Researcher: The target is ribonuclease H from Candidatus Marinimicrobia, with this sequence: MKTIYTDGSCKGNPGPGGWAVVMIDDSQTLQKYGGFDPDTTNNRMEISAAIAALKLLDRNESATIFTDSEYVKLGITQWLKNWKMKGWKTANKKSVKNQDLWQALDELNHSGIIWKYVAGHSGNDYNELCDQIAKGMIDAQGLGTDLLK

The starting binder is an antibody Fv: VH: EVQLQESGPSLVKPSQTLSLTCSVTGDSLFFDVWSWIRKFPGNKLEYMGYINFEGIAYYHPSLKSRISITRDTSKNQYYLQLNSVTTEDTATYYCASIASDVWGAGTTVTVSS VL: DIVLTQSPATLSVTPGDSVSLSCRASQSVSSFLHWYQQKSHESPRLLIKYATERLSGIPSRFSGSGSGTDFTLSINSVETEDFGMYFCQQAKSLPFTFGGGTKLEIK

Backbone model:
């Protein structure tokens, strides 16, 4: 079973942002991924990191995915169900914030995914590596860097 | 290295649709974001829009009613479609990485009857 | 839209001269400003990102400074390969916009 760490970062909010994924496969091989968005928010980059993690998996593949974003965890575990039942509208009949990304995540998510929270700056080496990659993606503006090697 | 190449017609008639392809080759990242930028006669540059790895596009507001940016990830190709062109759309069209540190060679499109 | 005004429009110099190119934004873009070079018959080339950060492979004679609304690209001891167009671009808010350019030409 793969273990995946995710993180998002934004320089300004809104502003240029980056995301990171660190994946540890069954053989304990570490793989690094990252991306850049030129105009985004911290919360959007956290969702994008989660989407990227899901896209790395085969369609029905089980995995544990860590995030340090309470926003992502609560969206996945508590809010998505209600949003889908209410046609993606808030109580005031407005569109759900970041609906575009939440819909993309929902299409990829499945019951074989275990979502876990890791506290930011908790000393977890993989979460700290994701933080470094996400910030490095902003500096590199998303093109392949030594950070991913 | 990543390389970009634009392709498409060099001449389009007014009111028709301009369709361009950006082909990406080399060591591109799995989650790349690609943009379209054009340069008018007189050296004016306009950022037309981009498409991210989730397939979500952003468009310049002045173009939003007639622009479409799409992709085919299996071909590693990105597409620009601009409807209802006028002579004001005459420009050199570039695709570029979102960081704009890699650009295609550009393709000049003339809109003329 | 954030308007970027570049000055001068044309700058005529002799190789070896040091020059400064100005970019002024109609509202604050913080540090989210990039500088490009475009030589004749070539695509634009990113020189400086985030106002001050020189890309790998860009000669050290290029430097960027400024924040907020006023930005400068400096070229110390211009070389013959430096002649061409220079553009600034803001990346603070959509739509991203470019300045009108400064042409650096041989005197």
């Amino acid at each position: 079973m793969k273990t995946i760490y995710t993180d998002g970062s934004c320089k300004g909010n809104p502003g240029p942002g980056g995301w990171a994924v660190v994946m540890i496969d069954d053989s304990q091989t570490l793989q690094k991924y990252g991306g850049f968005d030129p105009d985004t928010t911290n919360n959007r980059m956290e969702i994008s990191a989660a989407i990227a993690a899901l896209k790395l998996l085969d369609r029905n593949e089980s995995a544990t995915i860590f995030t340090d974003s309470e926003y992502v965890k609560l969206g996945i575990t508590q809010w998505l169900k209600n949003w889908k039942m209410k046609g993606w509208k808030t109580a005031n009949k407005k569109s759900v914030k970041n609906q575009d990304l939440w819909q993309a995540l929902d299409e990829l998510n499945h019951s074989g995914i275990i979502w876990k929270y890791v506290a930011g700056h908790s000393g977890n080496d993989y979460n700290e590596l994701c933080d470094q990659i996400a910030k490095g993606m902003i500096d590199a503006q998303g093109l392949g860097t030594d950070l991913l090697k | 290295e990543v390389q970009l190449q634009e392709s498409g017609p060099s001449l389009v008639k007014p009111s028709q649709t301009l369709s361009l392809t950006c082909s990406v080759t080399g060591d591109s990242l799995f989650f790349d974001v690609w943009s379209w930028i054009r340069k008018f006669p007189g050296n004016k540059l306009e950022y037309m829009g981009y498409i991210n790895f989730e397939g979500i596009a952003y468009y310049h507001p002045s173009l939003k009613s007639r622009i479409s940016i799409t992709r085919d990830t299996s071909k590693n190709q990105y597409y620009l479609q601009l409807n209802s062109v006028t002579t004001e759309d005459t420009a050199t069209y570039y695709c570029a990485s979102i960081a704009s540190d890699v650009w295609g060679a550009g393709t000049t499109v003339t809109v003329s009857s | 839209d954030i308007v970027l005004t570049q000055s001068p429009a044309t700058l005529s110099v002799t190789p070896g001269d040091s020059v400064s190119l100005s970019c002024r934004a109609s509202q604050s873009v913080s540090s989210f400003l990039h500088w490009y070079q475009q030589k004749s018959h070539e695509s634009p080339r990113l020189l400086i990102k985030y106002a001050t950060e020189r890309l790998s492979g860009i000669p050290s004679r290029f430097s960027g400074s400024g924040s907020g609304t006023d930005f400068t690209l400096s070229i110390n001891s211009v070389e013959t390969e430096d002649f061409g167009m220079y553009f600034c671009q803001q990346a603070k808010s959509l739509p991203f916009t470019f300045g009108g350019g400064t042409k650096l030409e041989i005197k």

How does it sit on the target?

Modeller: Every structure and binding change here is computed by a model, not measured. Numbering runs sequentially along each chain rather than following an antibody scheme.

VH Phe31 and Phe53 lie against a patch where target Trp19, on a strand, meets the helix carrying Ala52. Beside them, VH Glu54 hydrogen-bonds to target Ser48. VH Tyr50, VH Ile98 and VL Phe96 gather around Pro38 in a target loop, while VL Tyr50 reaches target Pro16 and Gln141.

Researcher: One variant combines VH Phe53 to Leu, VL Phe32 to Lys and VL Phe96 to Leu. The first ring touches target Trp19, Ser48, Ile51, Ala52 and Lys55, the second Pro16, and the third Pro38 and Asp39. Does the combination make the binder stickier?

Modeller: No, it is predicted to be far less sticky, and no reliable pose emerges. Removing three rings probably costs packing, but no single mutation can be blamed. The starting design remains the current lead.

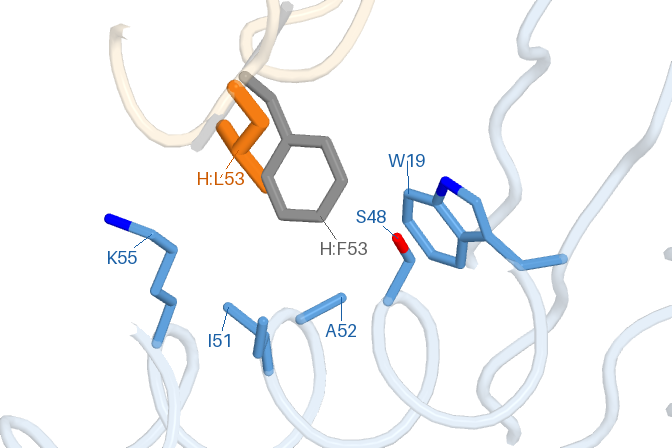
VH Phe53 to Leu is overlaid on the earlier pose, with the old side chain gray, the new one orange, and target Trp19, Ser48, Ile51, Ala52 and Lys55 blue. The close-ups each come from a single predicted structure, whose polar contacts are dashed; the discussion ignores those that don't recur across predictions.

Researcher: VH Phe31, in CDR-H1, rests against target Trp19, Tyr33, Ala52 and Leu56. Would Phe31 to Tyr give a stronger or a weaker candidate?

Modeller: Much weaker, the prediction suggests. The model cannot place this variant with confidence, so I can only infer that the largely nonpolar patch accommodates an added hydroxyl poorly.

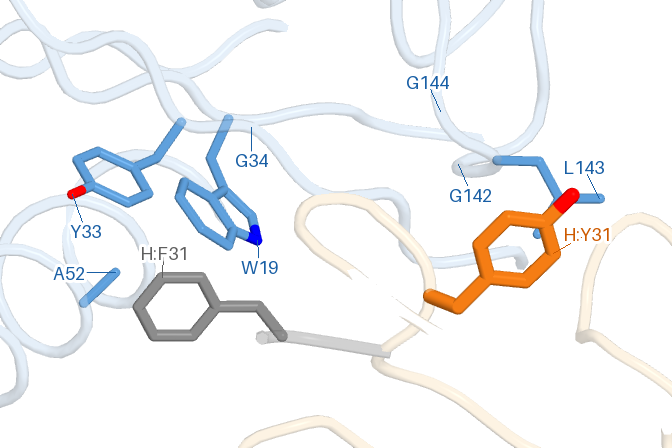
VH Phe31 to Tyr is overlaid on the earlier pose near target Trp19, Tyr33 and Ala52.

Researcher: VL Ala91, in CDR-L3, just grazes target Pro38. In which direction does Ala91 to Met push binding?

Modeller: Downward, as modelled. Methionine does make fuller contact with Pro38, so the contacts do not explain the decline.

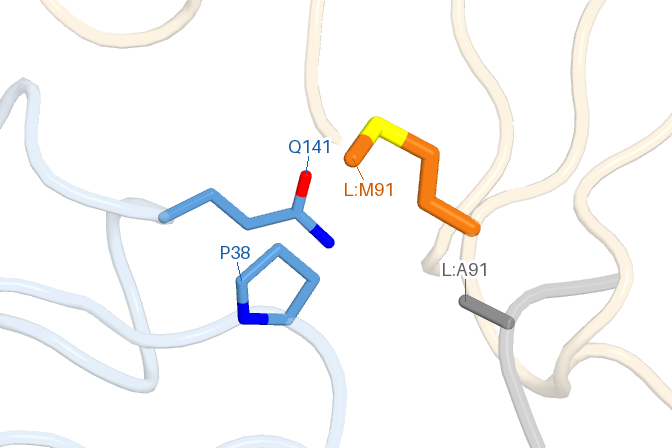
VL Ala91 to Met is shown with target Pro38 and Gln141.

Researcher: VH Tyr50, in CDR-H2, also meets target Pro38. Does Tyr50 to Trp favour binding or disfavour it?

Modeller: It strongly disfavours predicted binding and leaves the pose uncertain. The larger double ring may not fit against this loop as tyrosine does.

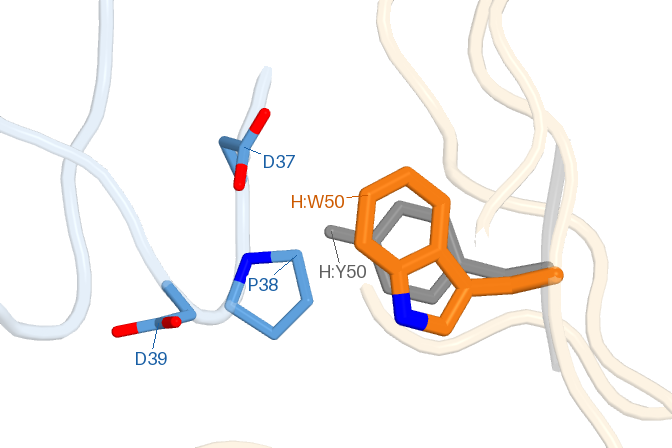
VH Tyr50 to Trp is overlaid on the earlier pose beside target Asp37, Pro38 and Asp39.

Researcher: VL Phe32, in CDR-L1, leans on target Pro16. If I drop Phe32 to Leu from the panel, do I miss a better binder?

Modeller: Yes, keep it; it is predicted to bind better. Leucine retains the Pro16 contact, which suggests that an aromatic ring is unnecessary and that a smaller hydrophobic group may fit more comfortably. This variant becomes the current lead.

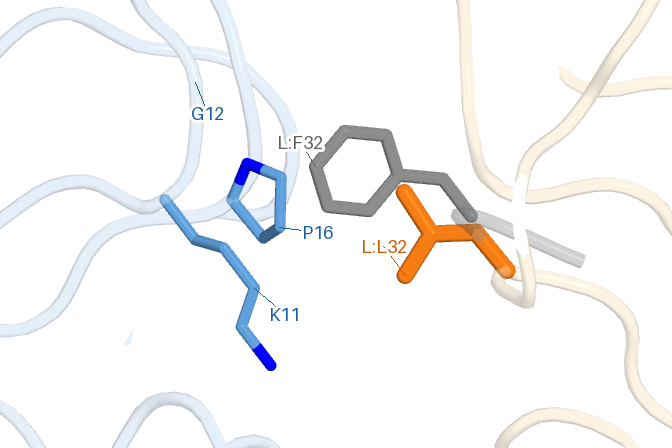
VL Phe32 to Leu is shown with target Lys11, Gly12 and Pro16.

Researcher: In that lead, VH Ala99 of CDR-H3 touches target Gln141 and Leu143. Does Ala99 to Val make the binder stickier?

Modeller: No, less sticky in the model. Valine contacts target Gly142 instead, so its branched side chain may shift how the two loops meet. Alanine stays.

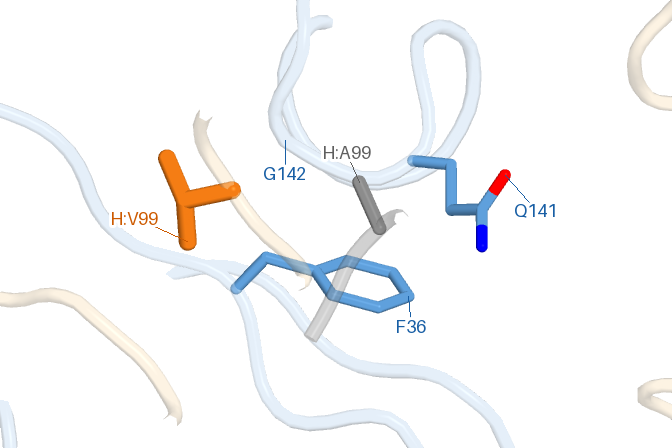
VH Ala99 to Val is shown near target Phe36, Gln141 and Gly142, with the old binder laid onto the new pose.

Researcher: VH Glu54, in CDR-H2, hydrogen-bonds to target Ser48 and lies against Ile51 and Leu101. Is the Glu54 to Ser variant a stronger or a weaker candidate?

Modeller: Far weaker by prediction, with no dependable pose. Serine can form hydrogen bonds, but it is probably too small to cover the surface that glutamate's carbon chain covers.

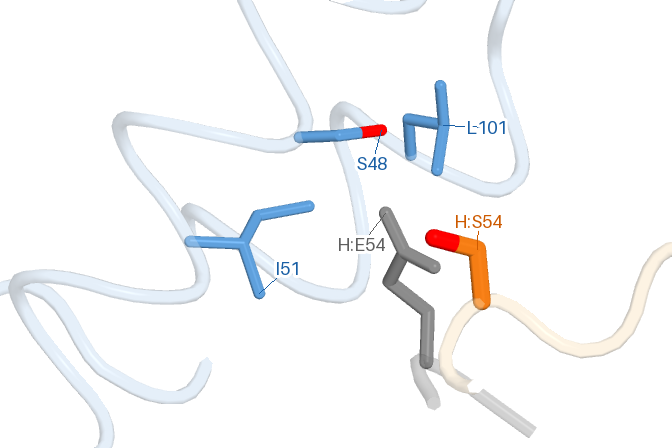
VH Glu54 to Ser is shown with target Ser48, Ile51 and Leu101.

Researcher: Its neighbour VH Phe53 sits among target Trp19, Ser48, Ile51, Ala52 and Lys55. Which way does Phe53 to Ile push binding?

Modeller: Sharply downward in the computation, and the binder's position is unresolved. Isoleucine is still hydrophobic, so the site may depend on the reach and flat face of the ring.

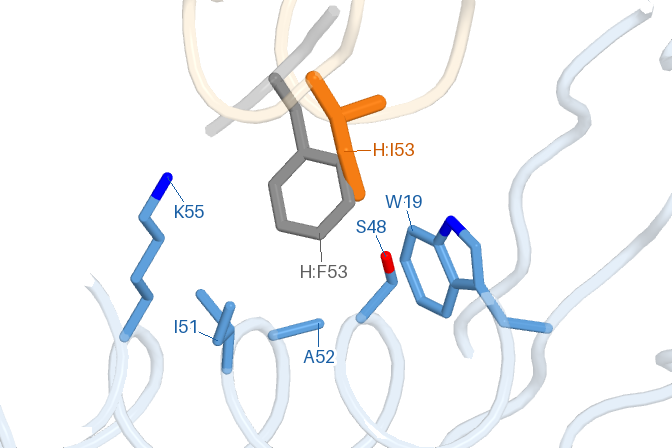
VH Phe53 to Ile is shown with target Trp19, Ser48, Ile51, Ala52 and Lys55.

Researcher: At that same site, does VH Phe53 to Thr favour binding or disfavour it?

Modeller: It is expected to disfavour it heavily, again without a trustworthy pose. A short, polar side chain is probably a poor filler for the space between target Trp19 and the helix.

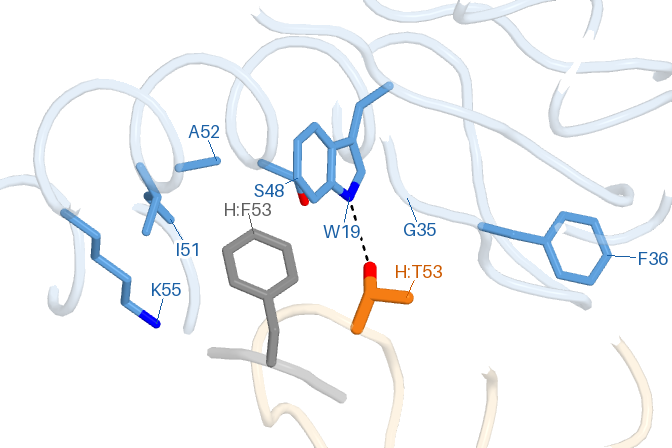
VH Phe53 to Thr is shown with target Trp19, Phe36, Ser48, Ala52 and Lys55.

Researcher: Another variant combines Phe31 to Tyr, Tyr50 to Phe and Asn52 to Asp, all in VH. In the current lead, Phe31 touches target Trp19, Tyr33, Ala52, Lys55 and Leu56, VH Tyr50 meets target Pro38, and VH Asn52 brushes target Asp37. Would dropping it mean missing a better binder?

Modeller: No, drop it; predicted binding falls steeply and no pose is convincing. Phe31 to Tyr is already unfavourable alone and could be enough. Placing an aspartate near target Asp37 may add repulsion, but neither that mutation nor Tyr50 to Phe is isolated here.

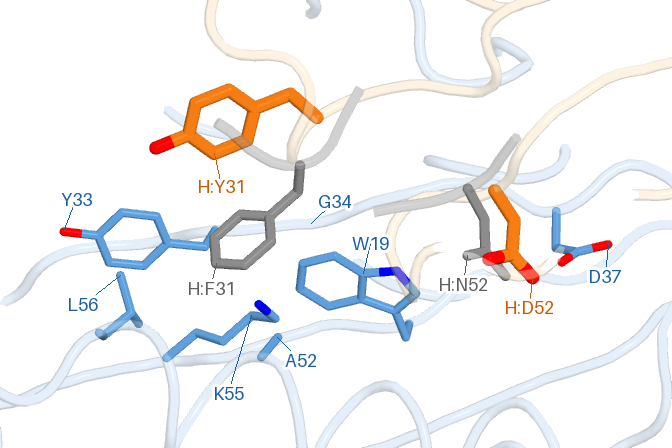
VH Phe31 to Tyr and Asn52 to Asp are overlaid on the earlier pose near target Trp19, Tyr33, Asp37 and Leu56.

Researcher: Back to VH Glu54, with its hydrogen bond to target Ser48 and its contacts with Ile51 and Leu101. Does Glu54 to Ile make the binder stickier?

Modeller: Yes, stickier, the model predicts. Isoleucine nestles against target Ser48 and Ile51, giving up the hydrogen bond and the Leu101 contact, while VH Phe53 no longer touches target Ile51. Taken with the serine result, this suggests that nonpolar bulk against the helix matters more here than hydrogen bonding. The current lead now carries VH Ile54 along with VL Leu32.

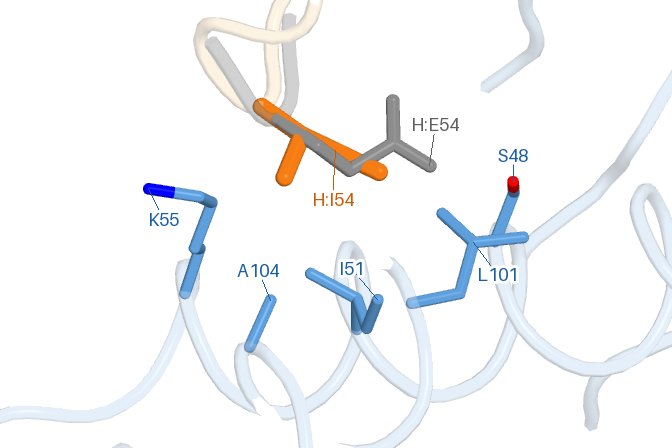
VH Glu54 to Ile is shown with target Ser48, Ile51, Lys55 and Leu101.

Researcher: Now take VH Asp101 to Asn, VL Tyr50 to Val and VL Lys92 to Arg together. The aspartate, in CDR-H3, touches target Leu143. The tyrosine, in CDR-L2, hydrogen-bonds to the backbone of target Ile138 and contacts Asp139 and Gln141. The lysine, in CDR-L3, skims target Asp39. Is this a stronger or a weaker candidate?

Modeller: Stronger, by prediction. VH Asn101 keeps target Leu143, VL Val50 keeps only target Gln141, and VL Arg92 hydrogen-bonds to the backbone of target Pro14. Elsewhere, VH Tyr58 gains a hydrogen bond to target Arg44. VL His34 trades its hydrogen bond with target Gln141 for packing, and framework VL Lys49 loses its bond to the target Asp139 backbone but meets Ala140.

The new hydrogen bonds and packing may outweigh the losses, though the credit cannot be divided. All three mutations join the current lead.

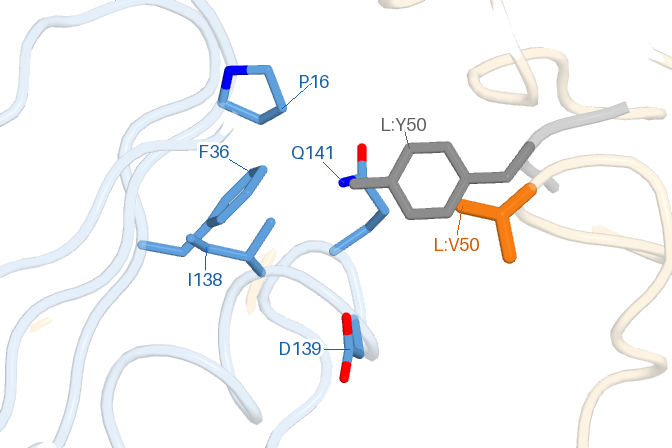
VL Tyr50 to Val is shown with target Pro16, Ile138, Asp139 and Gln141.

Researcher: VH Phe53 now touches target Trp19, Ser48, Ala52 and Lys55. In which direction does Phe53 to Leu, on its own, push binding?

Modeller: Far downward in the prediction, with no settled pose. As with isoleucine, hydrophobicity alone seems unable to replace the ring.

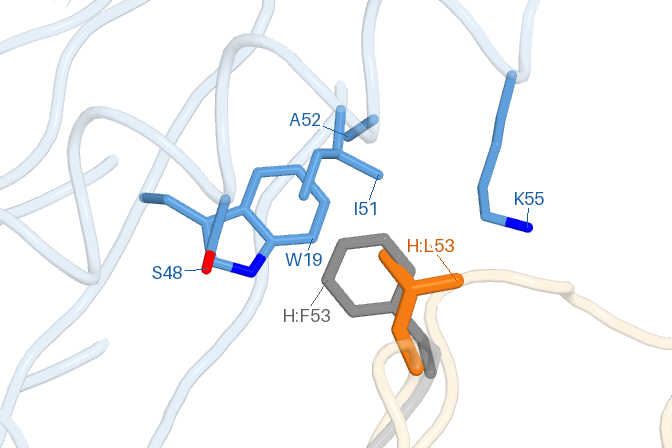
VH Phe53 to Leu is shown with target Trp19, Ser48, Ala52 and Lys55.

Researcher: Starting from those same contacts, does VH Phe53 to Tyr favour binding or disfavour it?

Modeller: It disfavours modelled binding. The ring still lies against target Trp19, Ala52 and Lys55, and tyrosine adds hydrogen bonds to Trp19 and the Ser48 backbone. However, VH Tyr50 loses its packing against target Asp37 and its bond to the Asp39 backbone, and VH Tyr58 loses its bond to target Arg44. Accommodating the hydroxyl may shift the binder at the expense of those contacts.

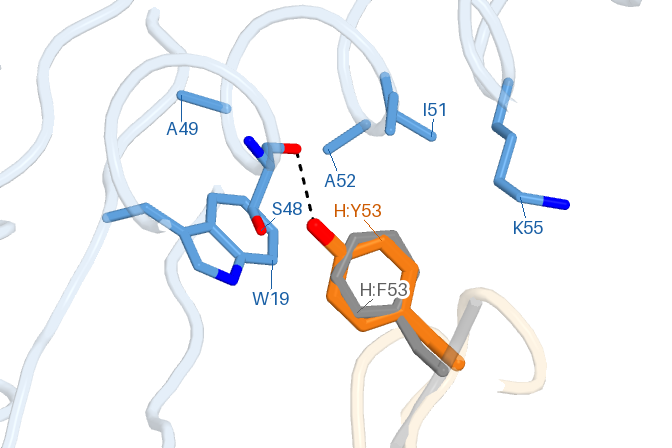
VH Phe53 to Tyr is shown with target Trp19, Ser48, Ala52 and Lys55.

Researcher: In the current lead, VH Tyr50 rests on target Asp37 and Pro38 and hydrogen-bonds to Asp37 and the Asp39 backbone. If I leave out Tyr50 to Arg, do I miss a better binder?

Modeller: No, computed binding declines greatly. Despite the nearby aspartates, arginine makes only a hydrogen bond to the backbone of target Phe36. VH Phe30 picks up target Tyr33, but VH Val33, Tyr58 and Ile98 lose their interactions with target Pro38, Arg44 and Phe36, respectively. Tyrosine's particular fit probably matters more to this loop than an opposite charge.

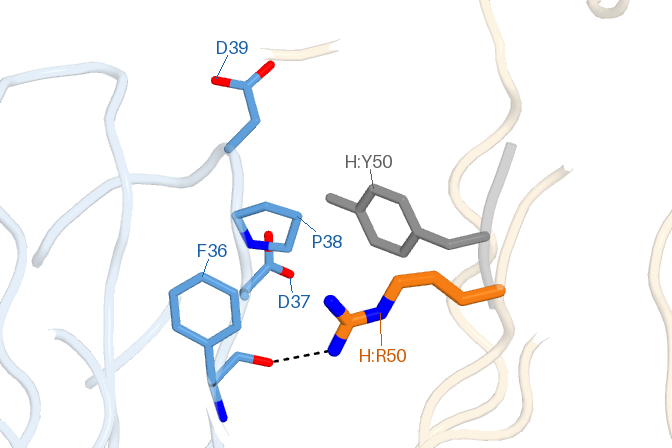
VH Tyr50 to Arg is shown with target Phe36, Asp37, Pro38 and Asp39.

Researcher: What about VH Phe53 to Gly, at the position facing target Trp19, Ser48, Ala52 and Lys55? Is that stickier?

Modeller: No, it is predicted to be much less sticky. Glycine holds no consistent contact with the target. VH Val33, VH Asn52 and VL Leu32 gain interactions with target Phe36, Asp37 and Gln141, respectively. Meanwhile VH Ile56 leaves target Asp100, and VH Tyr50 and Tyr58 lose their bonds to target Asp39 and Arg44. The rearrangement apparently cannot make up for the missing ring.

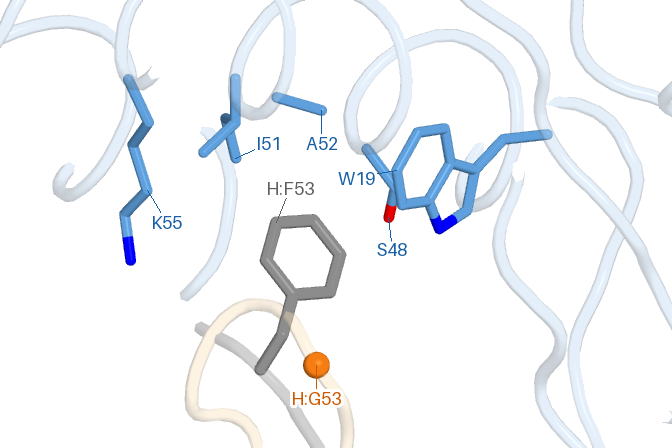
VH Phe53 to Gly is shown with target Trp19, Ser48, Ile51, Ala52 and Lys55.

Researcher: Which design comes out best overall?

Modeller: The one carrying VH Glu54 to Ile and Asp101 to Asn, with VL Phe32 to Leu, Tyr50 to Val and Lys92 to Arg. It is predicted to bind far better than the starting design, and its interface is modelled with confidence.

Its sequence is: VH: EVQLQESGPSLVKPSQTLSLTCSVTGDSLFFDVWSWIRKFPGNKLEYMGYINFIGIAYYHPSLKSRISITRDTSKNQYYLQLNSVTTEDTATYYCASIASNVWGAGTTVTVSS VL: DIVLTQSPATLSVTPGDSVSLSCRASQSVSSLLHWYQQKSHESPRLLIKVATERLSGIPSRFSGSGSGTDFTLSINSVETEDFGMYFCQQARSLPFTFGGGTKLEIK

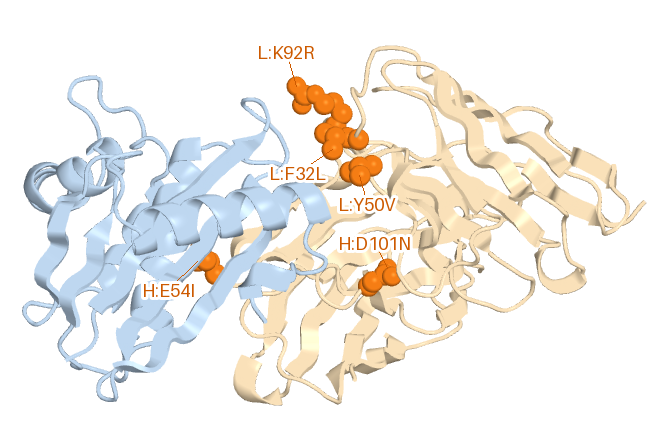
The whole final complex is shown with the target pale blue, the binder pale orange and the side chains that differ from the start as orange spheres.

Researcher: So what does this target want from a binder?

Modeller: The predictions favour phenylalanine at VH 31 and 53, against target Trp19 and the adjacent helix, and tyrosine at VH 50, against target Asp37 to Asp39. Around these apparent anchors they favour medium-sized aliphatic side chains: isoleucine at VH 54 on target Ser48 and Ile51, and leucine at VL 32 on target Pro16. VH Asn101, VL Val50 and VL Arg92 are favoured as a set, facing the target loops around Gln141 and Pro14.

They argue against adding a hydroxyl at VH 31 or 53, removing the ring at VH 53, putting tryptophan or arginine at VH 50, or shrinking VH 54 to serine. They also prefer alanine to the larger valine at VH 99 and methionine at VL 91, even where the extra bulk brings closer contact with the target.